The target was a MoaD/ThiS family protein from Blastocatellia bacterium.

Target sequence: MRVMRVLSVNGDSVRHEWEETTSPEHLAEIEAEFNQLMRREYVPLLVKEGLQQKMAQFDPNAEEILFIAPLIGG

Starting nanobody, numbered sequentially along the chain: QVQLVESGGGLVQSGDSLRLSCTASGRTSSINFMGWYRQAPGKRRELVADISIGGRTLYADSVKGRFTISRDNTKDTVYLQMNSLKPEDTAVYYCNALDLRTLLQYWGKGTQVTVSS

Folding the sequences together gives this model.
Amino acid sequence: MRVMRVLSVNGDSVRHEWEETTSPEHLAEIEAEFNQLMRREYVPLLVKEGLQQKMAQFDPNAEEILFIAPLIGG
Amino acid sequence: QVQLVESGGGLVQSGDSLRLSCTASGRTSSINFMGWYRQAPGKRRELVADISIGGRTLYADSVKGRFTISRDNTKDTVYLQMNSLKPEDTAVYYCNALDLRTLLQYWGKGTQVTVSS
Repeated sequence: MRVMRVLSVNGDSVRHEWEETTSPEHLAEIEAEFNQLMRREYVPLLVKEGLQQKMAQFDPNAEEILFIAPLIGG
Repeated sequence: QVQLVESGGGLVQSGDSLRLSCTASGRTSSINFMGWYRQAPGKRRELVADISIGGRTLYADSVKGRFTISRDNTKDTVYLQMNSLKPEDTAVYYCNALDLRTLLQYWGKGTQVTVSS
């Protein structure tokens, strides 16, 4: 089970769940939302083994993708 | 609050190297990611390189093998070594920091890098 979540000041929400066997059409819908969130300047993190790393593009093999909806600092 | 100050930009020729530095000051103890974005005229700001507090790095495909990001956590400073510069690398380079505890993201004022042919 793979998951895409969004974390904001309003909490954590699951946006998508998929599997290794998920159809190409469904993966395309997930990738479209990934790209839309990127265009909104949300920050995607790959979560693996308790560590987070920024991502540059959608990876359907990622076990957990966490988008951060950042607040403006400074 | 966190302030980010960049340095090291300039005008160079194609094939040259530059090293950018960015120092964070203020409440820096919980910054998880520091890195560099760039914006050329008429283009969207794009991620160039990022490094996590644990040392994990990410590079844009366009700079892999030419740029190296590093971080000195004792100085709250991130460096971008830019080798084999091309005119396409011309942009304002912005330092970026992300604090996952507060969800605050910080930007520097930017430093101009201009690569002439």

All structures, and all gains and losses in binding, are computational estimates rather than measurements.

## Trial 1: positions 104, 105 and 106

The binder's CDR3 received arginine in place of Leu104, methionine in place of Gln105 and histidine in place of Tyr106. The original residues lay along the target's tail, from Pro70 to Gly74, where Gln105 made backbone hydrogen bonds with Leu71 and Gly73.

All told, the variant was predicted to bind far more weakly than the starting design, which was retained. It could not be docked reliably, so the loss could not be traced to any one mutation.

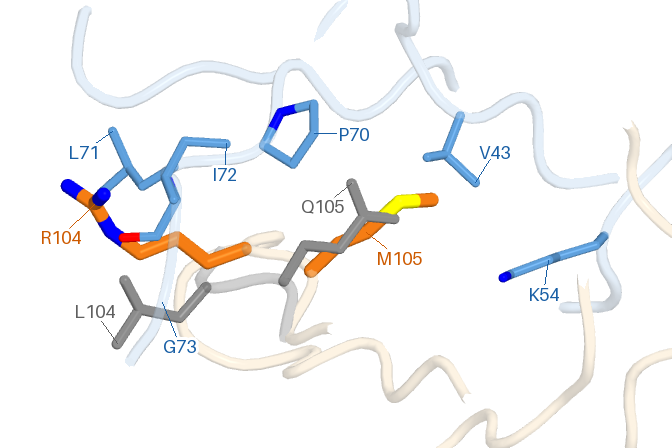
Methionine in place of Gln105 and arginine in place of Leu104, overlaid on the earlier pose near target Val43 and Pro70 to Gly73, with old side chains gray, new ones orange and target residues blue. Throughout, dashed lines are the polar contacts of just the one model drawn; the text goes by what most predictions agree on, which may be fewer bonds.

## Trial 2: positions 58, 99 and 106

Isoleucine was introduced in place of Leu58 in CDR2, with serine in place of Asp99 and histidine in place of Tyr106 in CDR3. Leu58 had rested against target Lys54 and Met55, Tyr106 had touched target Gly73 and Gly74, and Asp99 had no consistent partner.

It seemed from the prediction that this variant bound more strongly, and all three mutations were carried forward. Ile58 kept both contacts, His106 kept only Gly73, and Ser99 remained unengaged. Binder Leu47 and Leu98 now met target Lys54, and Leu98 moved from target Val43 to Ile68, while binder Leu100 and Leu103 lost some packing. Closer enclosure of the lysine's hydrocarbon stem may have helped, although no mutation was isolated.

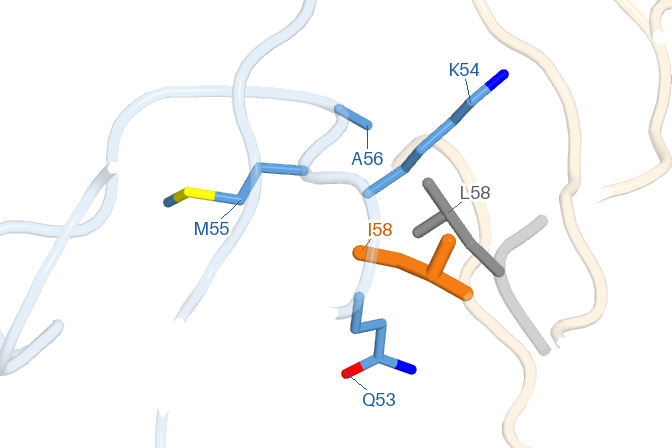
Isoleucine in place of Leu58, beside target Gln53, Lys54, Met55 and Ala56.

## Trial 3: positions 53, 58 and 106

The binder received valine in place of Ile53, glutamate in place of Ile58 and tyrosine in place of His106. Ile53 in CDR2 had no lasting contact, Ile58 lay against target Lys54 and Met55, and His106 touched target Gly73.

Versus the best design so far, predicted binding was much worse, and the variant was dropped. Yet Glu58 kept the packing and added hydrogen bonds to target Gln53 and the Ala56 backbone, while Tyr106 regained target Gly74. Val53 stayed unengaged. The contacts did not explain the loss, though partly burying a carboxylate may have cost more than the new bonds repaid.

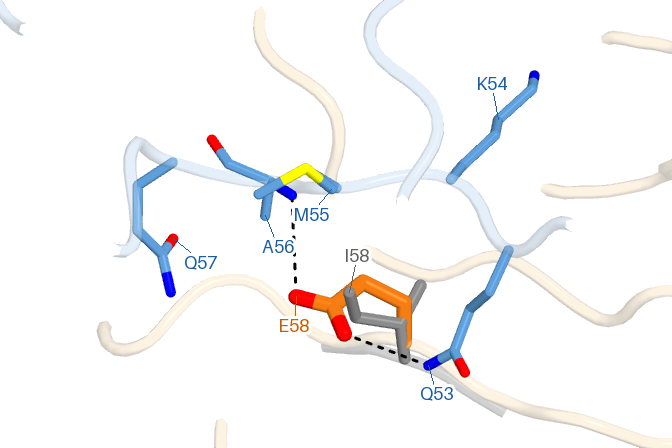
Glutamate in place of Ile58, beside target Gln53 to Gln57.

## Trial 4: positions 50, 58 and 100

This trial combined glutamate in place of Asp50, threonine in place of Ile58 and tryptophan in place of Leu100. Asp50 in CDR2 formed a salt bridge with target Lys54, which Ile58 also flanked, and Leu100 in CDR3 contacted target Leu45 and Gln52.

The computed verdict was strong destabilization of binding, so nothing was kept. No dependable binding mode emerged. A longer acid may have misaligned the salt bridge, or the bulky indole may not have fitted.

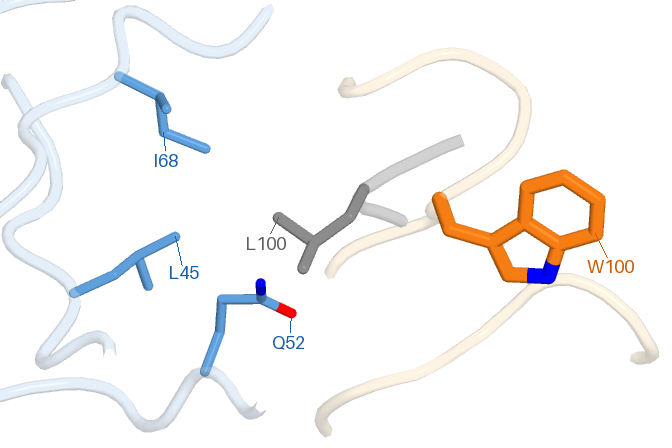
Tryptophan in place of Leu100, overlaid on the earlier pose near target Leu45, Gln52 and Ile68.

## Trial 5: positions 58, 98 and 103

The mutations were methionine in place of Ile58, proline in place of Leu98 and methionine in place of Leu103. Ile58 touched target Lys54 and Met55, while in CDR3 Leu98 touched target Lys54 and Ile68, and Leu103 shared a backbone hydrogen bond with target Leu71.

Here the mutations sharply lowered predicted binding and were discarded. The binder's placement was uncertain. Proline restricts the backbone and lacks an amide hydrogen, so it may have distorted the base of CDR3.

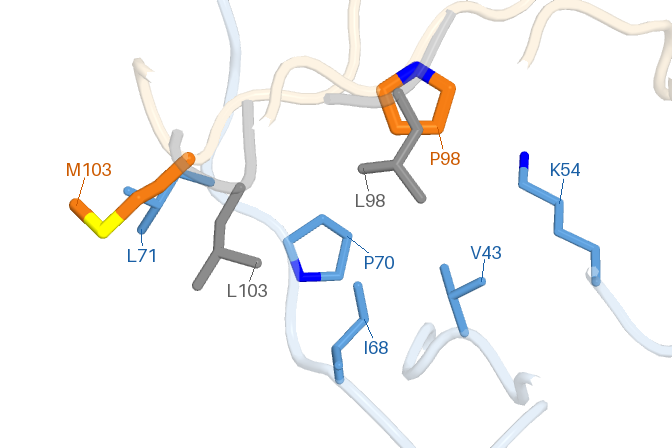
Methionine in place of Leu103 and proline in place of Leu98, overlaid on the earlier pose near target Val43, Lys54, Ile68 and Leu71.

## Trial 6: positions 56, 96 and 100

The binder carried methionine in place of Arg56, aspartate in place of Asn96 and threonine in place of Leu100. Arg56 in CDR2 had touched target Leu51 and hydrogen-bonded to the Gln52 backbone. Asn96 in CDR3 had hydrogen-bonded to target Lys54, and Leu100 had met target Leu45 and Gln52.

All told, the variant was expected to bind far more weakly and was set aside. Its complex could not be modelled with confidence. Any attraction between Asp96 and the lysine was perhaps outweighed by losing the arginine's hydrogen bond and the leucine's nonpolar surface.

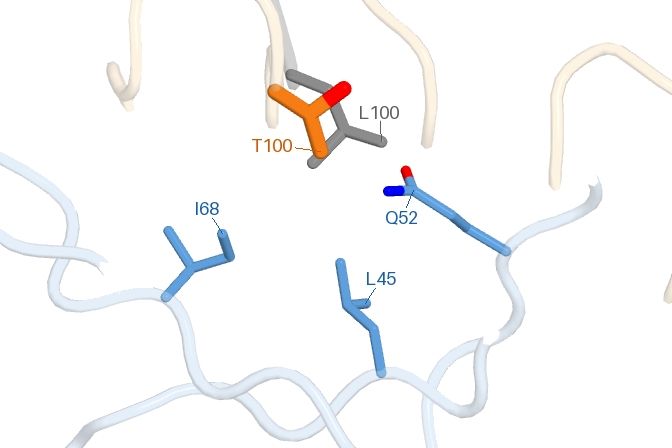
Threonine in place of Leu100, near target Leu45, Gln52 and Ile68.

## Trial 7: positions 52, 58 and 104

Leucine was introduced in place of Ser52, leucine in place of Ile58 and glutamate in place of Leu104. Ser52 in CDR2 had no regular partner, Ile58 contacted target Lys54 and Met55, and Leu104 contacted target Leu71 and Gly73.

The variant appeared, by computation, to bind much less strongly than the best design so far and was not kept. No reliable arrangement was found. Leucine at 58 had been accommodated in the starting design, so crowding of CDR2 by Leu52 was one possible cause.

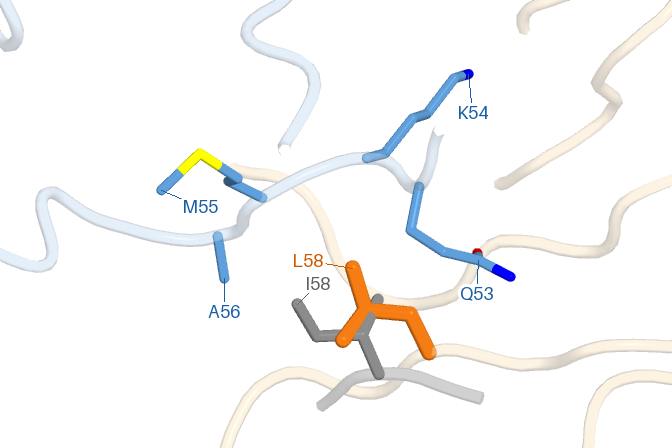
Leucine in place of Ile58, beside target Gln53 to Ala56.

## Trial 8: positions 50, 98 and 106

The binder received glutamate in place of Asp50, methionine in place of Leu98 and tyrosine in place of His106. Asp50 paired with target Lys54, Leu98 lay against that lysine and target Ile68, and His106 touched target Gly73.

Versus the best design so far, this variant was predicted to bind far worse and was rejected. Its docking was unresolved despite the conservative chemistry. Glu50 had also featured in trial 4, suggesting that the acid's length mattered, although tyrosine at 106 had likewise accompanied the loss in trial 3.

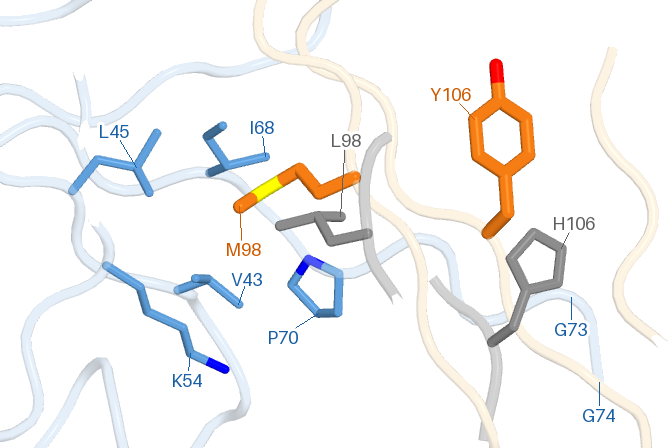
Methionine in place of Leu98 and tyrosine in place of His106, near target Val43, Lys54, Ile68, Gly73 and Gly74.

## Trial 9: positions 33, 103 and 105

This trial combined asparagine in place of Phe33, methionine in place of Leu103 and tryptophan in place of Gln105. Phe33 in CDR1 covered target Leu45 and Gln52 to Lys54. Leu103 and Gln105 paired with the backbone of the target's tail, and Gln105 also touched target Pro70.

The mutations were computed to destabilize binding severely and were dropped. No trustworthy complex resulted. A small amide probably could not replace the ring's broad contact, and tryptophan may have crowded the tail.

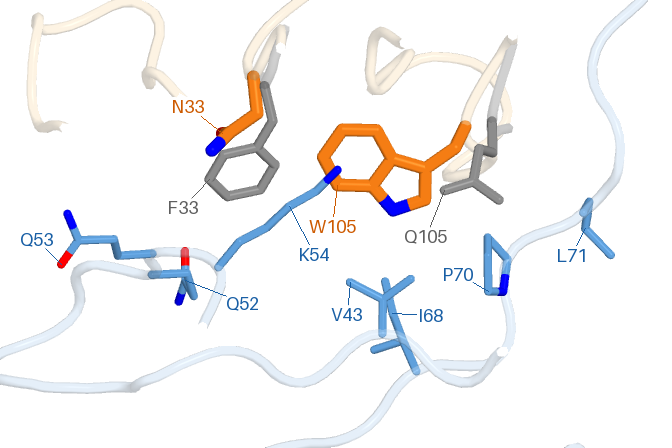
Tryptophan in place of Gln105 and asparagine in place of Phe33, overlaid on the earlier pose near target Gln52 to Lys54, Pro70 and Leu71.

## Trial 10: positions 58, 98 and 104

Valine was introduced in place of each of Ile58, Leu98 and Leu104. These had contacted, respectively, target Lys54 and Met55, Lys54 and Ile68, and Leu71 and Gly73.

Here predicted binding fell steeply, and the best design so far stood. Val58 lost target Met55, while Val98 and Val104 only grazed their former partners. Binder Leu100 and Leu103 gained contact with target Ile68, apparently too little to compensate. Valine kept the nonpolar character but seemed to lack the reach.

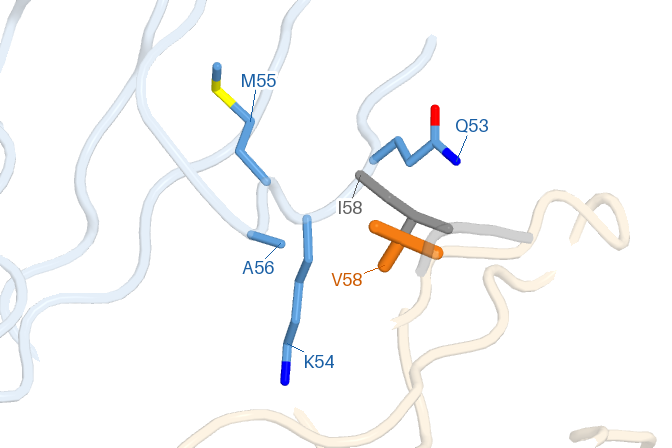
Valine in place of Ile58, beside target Gln53 to Ala56.

## Trial 11: positions 50, 57 and 105

The mutations were valine in place of Asp50, leucine in place of Thr57 and tyrosine in place of Gln105. Asp50 supplied the salt bridge to target Lys54, Thr57 in CDR2 hydrogen-bonded through its backbone to target Gln53, and Gln105 adjoined target Pro70 while pairing with Leu71 and Gly73.

All told, the variant was predicted to bind much more weakly and was discarded. It could not be positioned with certainty. Valine would have left the lysine without its countercharge, and a ring at 105 may again have been too bulky.

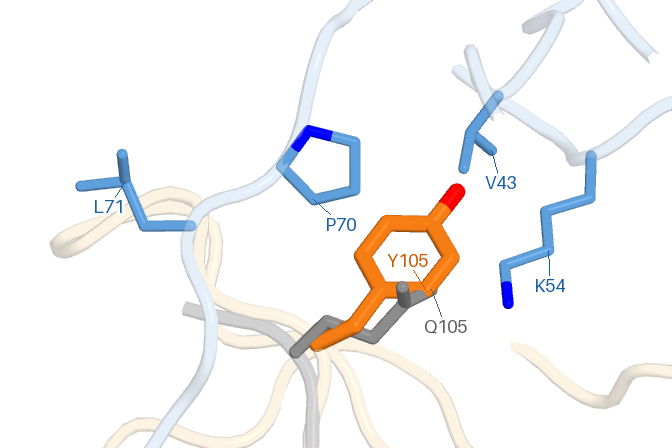
Tyrosine in place of Gln105, overlaid on the earlier pose near target Val43, Lys54, Pro70 and Leu71.

## Trial 12: positions 33, 56 and 106

The binder carried tryptophan in place of Phe33, serine in place of Arg56 and methionine in place of His106. Phe33 had spanned target Leu45 and Gln52 to Lys54, Arg56 had engaged target Leu51 and the Gln52 backbone, and His106 had touched target Gly73.

It seemed from the model that binding was far weaker than for the best design so far, which was retained. No convincing binding mode appeared. Tryptophan may have overfilled the phenylalanine's site, and serine was probably too short to replace the arginine's contacts.

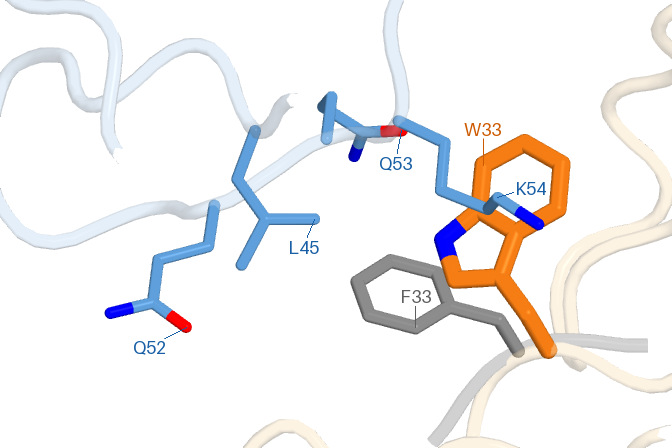
Tryptophan in place of Phe33, near target Leu45 and Gln52 to Lys54.

## Trial 13: positions 50, 56 and 103

The binder received lysine in place of Asp50, leucine in place of Arg56 and isoleucine in place of Leu103. The original residues had bonded, respectively, to target Lys54 and the backbones of target Gln52 and Leu71.

Versus the best design so far, computed binding was far worse, and nothing was carried forward. The binder moved to another site, where Lys50 formed a salt bridge with target Glu29, Leu56 met target Ala32 and Glu33, and Ile103 brushed target Thr21. Repulsion between Lys50 and target Lys54 plausibly disfavored the original site.

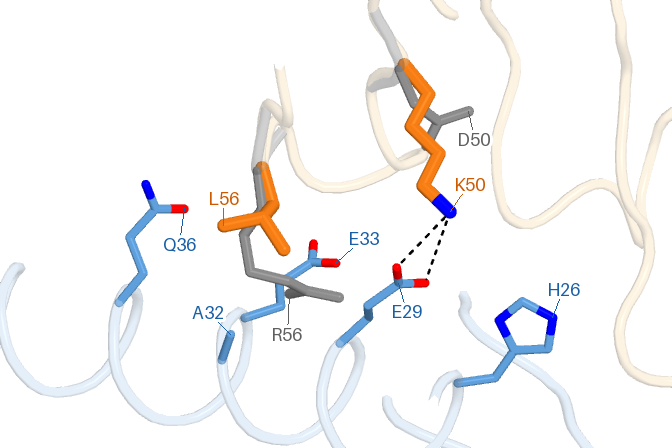
Leucine in place of Arg56 and lysine in place of Asp50, with the old binder overlaid on the new pose near target Glu29, Ala32 and Glu33.

## Trial 14: positions 53, 104 and 105

This trial combined valine in place of Ile53, glutamate in place of Leu104 and methionine in place of Gln105. Ile53 had no persistent contact and Leu104 touched target Leu71 and Gly73. Gln105 lay against target Pro70 and paired with the Leu71 and Gly73 backbone.

The predicted effect on binding was stabilizing, and all three mutations were carried forward. Met105 preserved the glutamine's contacts and added target Val43 and Ile72, Glu104 retained only Leu71, and Val53 stayed unengaged. Binder Leu98 shifted from target Lys54 and Ile68 to Val43, Leu100 gained target Ile68, Leu103 gained target Leu7, and Phe33 lost target Gln53.

A flexible, nonpolar methionine plausibly suited this hydrophobic patch better than an amide. However, each mutation had appeared in a much poorer variant (trials 1, 3 and 7), so any benefit apparently depended on the accompanying residues.

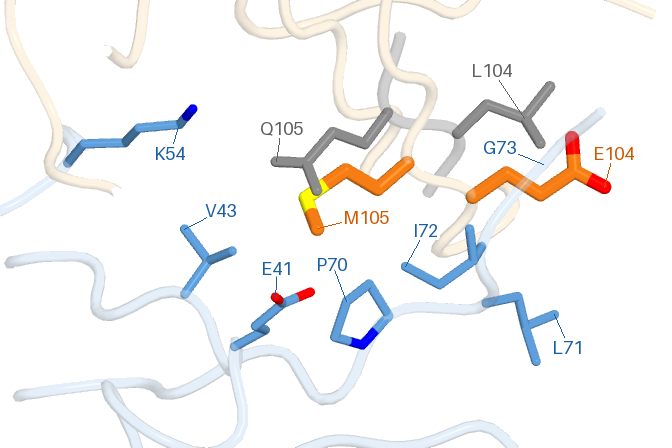
Methionine in place of Gln105 and glutamate in place of Leu104, near target Val43 and Pro70 to Gly73.

## Trial 15: positions 33, 96 and 103

The mutations were leucine in place of Phe33, lysine in place of Asn96 and valine in place of Leu103. Phe33 contacted target Leu45, Gln52 and Lys54, and Asn96 hydrogen-bonded to that lysine. Leu103 nestled among target Leu7, Ser8, Val9 and Ile68 while pairing with the Leu71 backbone.

Here the mutations greatly lowered expected binding and were dropped. The complex was poorly defined. Lys96 probably set a like charge beside target Lys54, while the two smaller side chains may have left gaps.

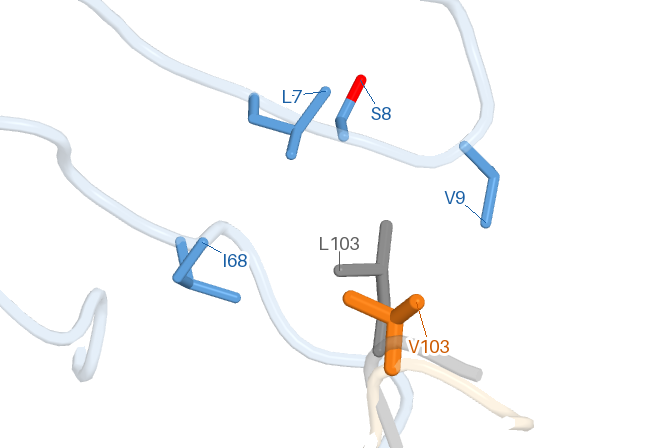
Valine in place of Leu103, overlaid on the earlier pose near target Leu7, Ser8, Val9 and Ile68.

## Trial 16: positions 96, 98 and 105

The binder's CDR3 received leucine in place of Asn96, phenylalanine in place of Leu98 and phenylalanine in place of Met105. Asn96 had hydrogen-bonded to target Lys54, Leu98 had touched target Val43, and Met105 had lain against target Val43, Pro70 and Ile72.

All told, the variant was predicted to bind far more weakly and was not kept. No credible docking was obtained. Leucine could not supply the hydrogen bond, and two rings may have competed for space around target Val43.

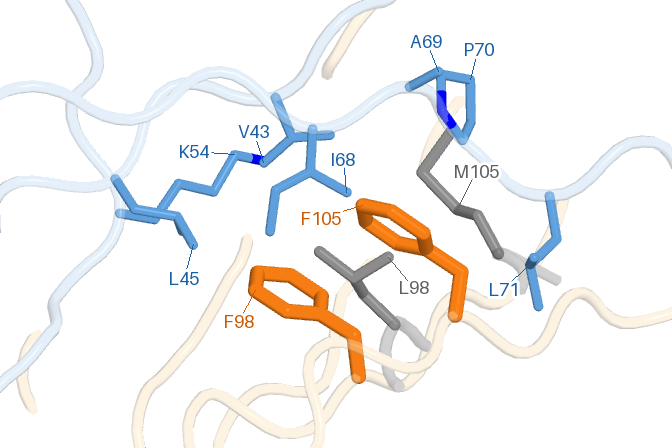
Phenylalanine in place of both Met105 and Leu98, near target Val43, Lys54, Ile68 and Pro70.

## The resulting design

The best design overall came from trial 14 and differed from the start by Val53, Ile58, Ser99, Glu104, Met105 and His106. It was predicted to bind far better than the starting nanobody, with moderate confidence in the modelled interface.

Final sequence: QVQLVESGGGLVQSGDSLRLSCTASGRTSSINFMGWYRQAPGKRRELVADISVGGRTIYADSVKGRFTISRDNTKDTVYLQMNSLKPEDTAVYYCNALSLRTLEMHWGKGTQVTVSS

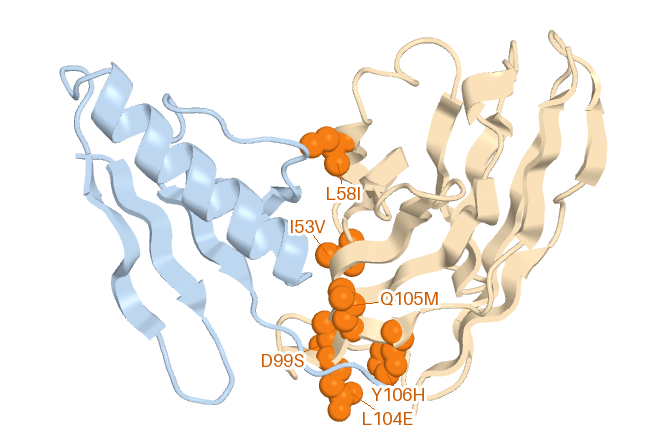
The whole final complex, with the target pale blue, the binder pale orange and the side chains that differ from the start shown as orange spheres.

## What the predictions favored

Because mutations were always tested in groups, preferences at single positions were inferences. The predictions favored a binder that enclosed target Lys54, with Asp50 as a short countercharge, Tyr37 and Asn96 as hydrogen-bond partners, and Phe33, Leu47 and Ile58 against its stem. Binder Arg56 and the Thr57 backbone held the adjoining target strand at Leu51 and Gln53.

In CDR3, they favored medium-sized nonpolar side chains: Leu98 against target Val43, Leu100 against target Leu45 and Ile68, Leu103 against target Leu7 to Val9 and Ile68, and Met105 against target Val43, Pro70 and Ile72. Binder positions 103 and 105 also paired with the backbone of target Leu71 and Gly73. Glutamate was accommodated at 104, and histidine at 106 featured in both improvements.

The predictions disfavored variants that replaced Asp50, even with glutamate, or put a positive charge near target Lys54. They also disfavored those that shortened the nonpolar contacts to valine, put polar residues at 58, replaced Phe33, or introduced aromatic rings at 98, 100 or 105.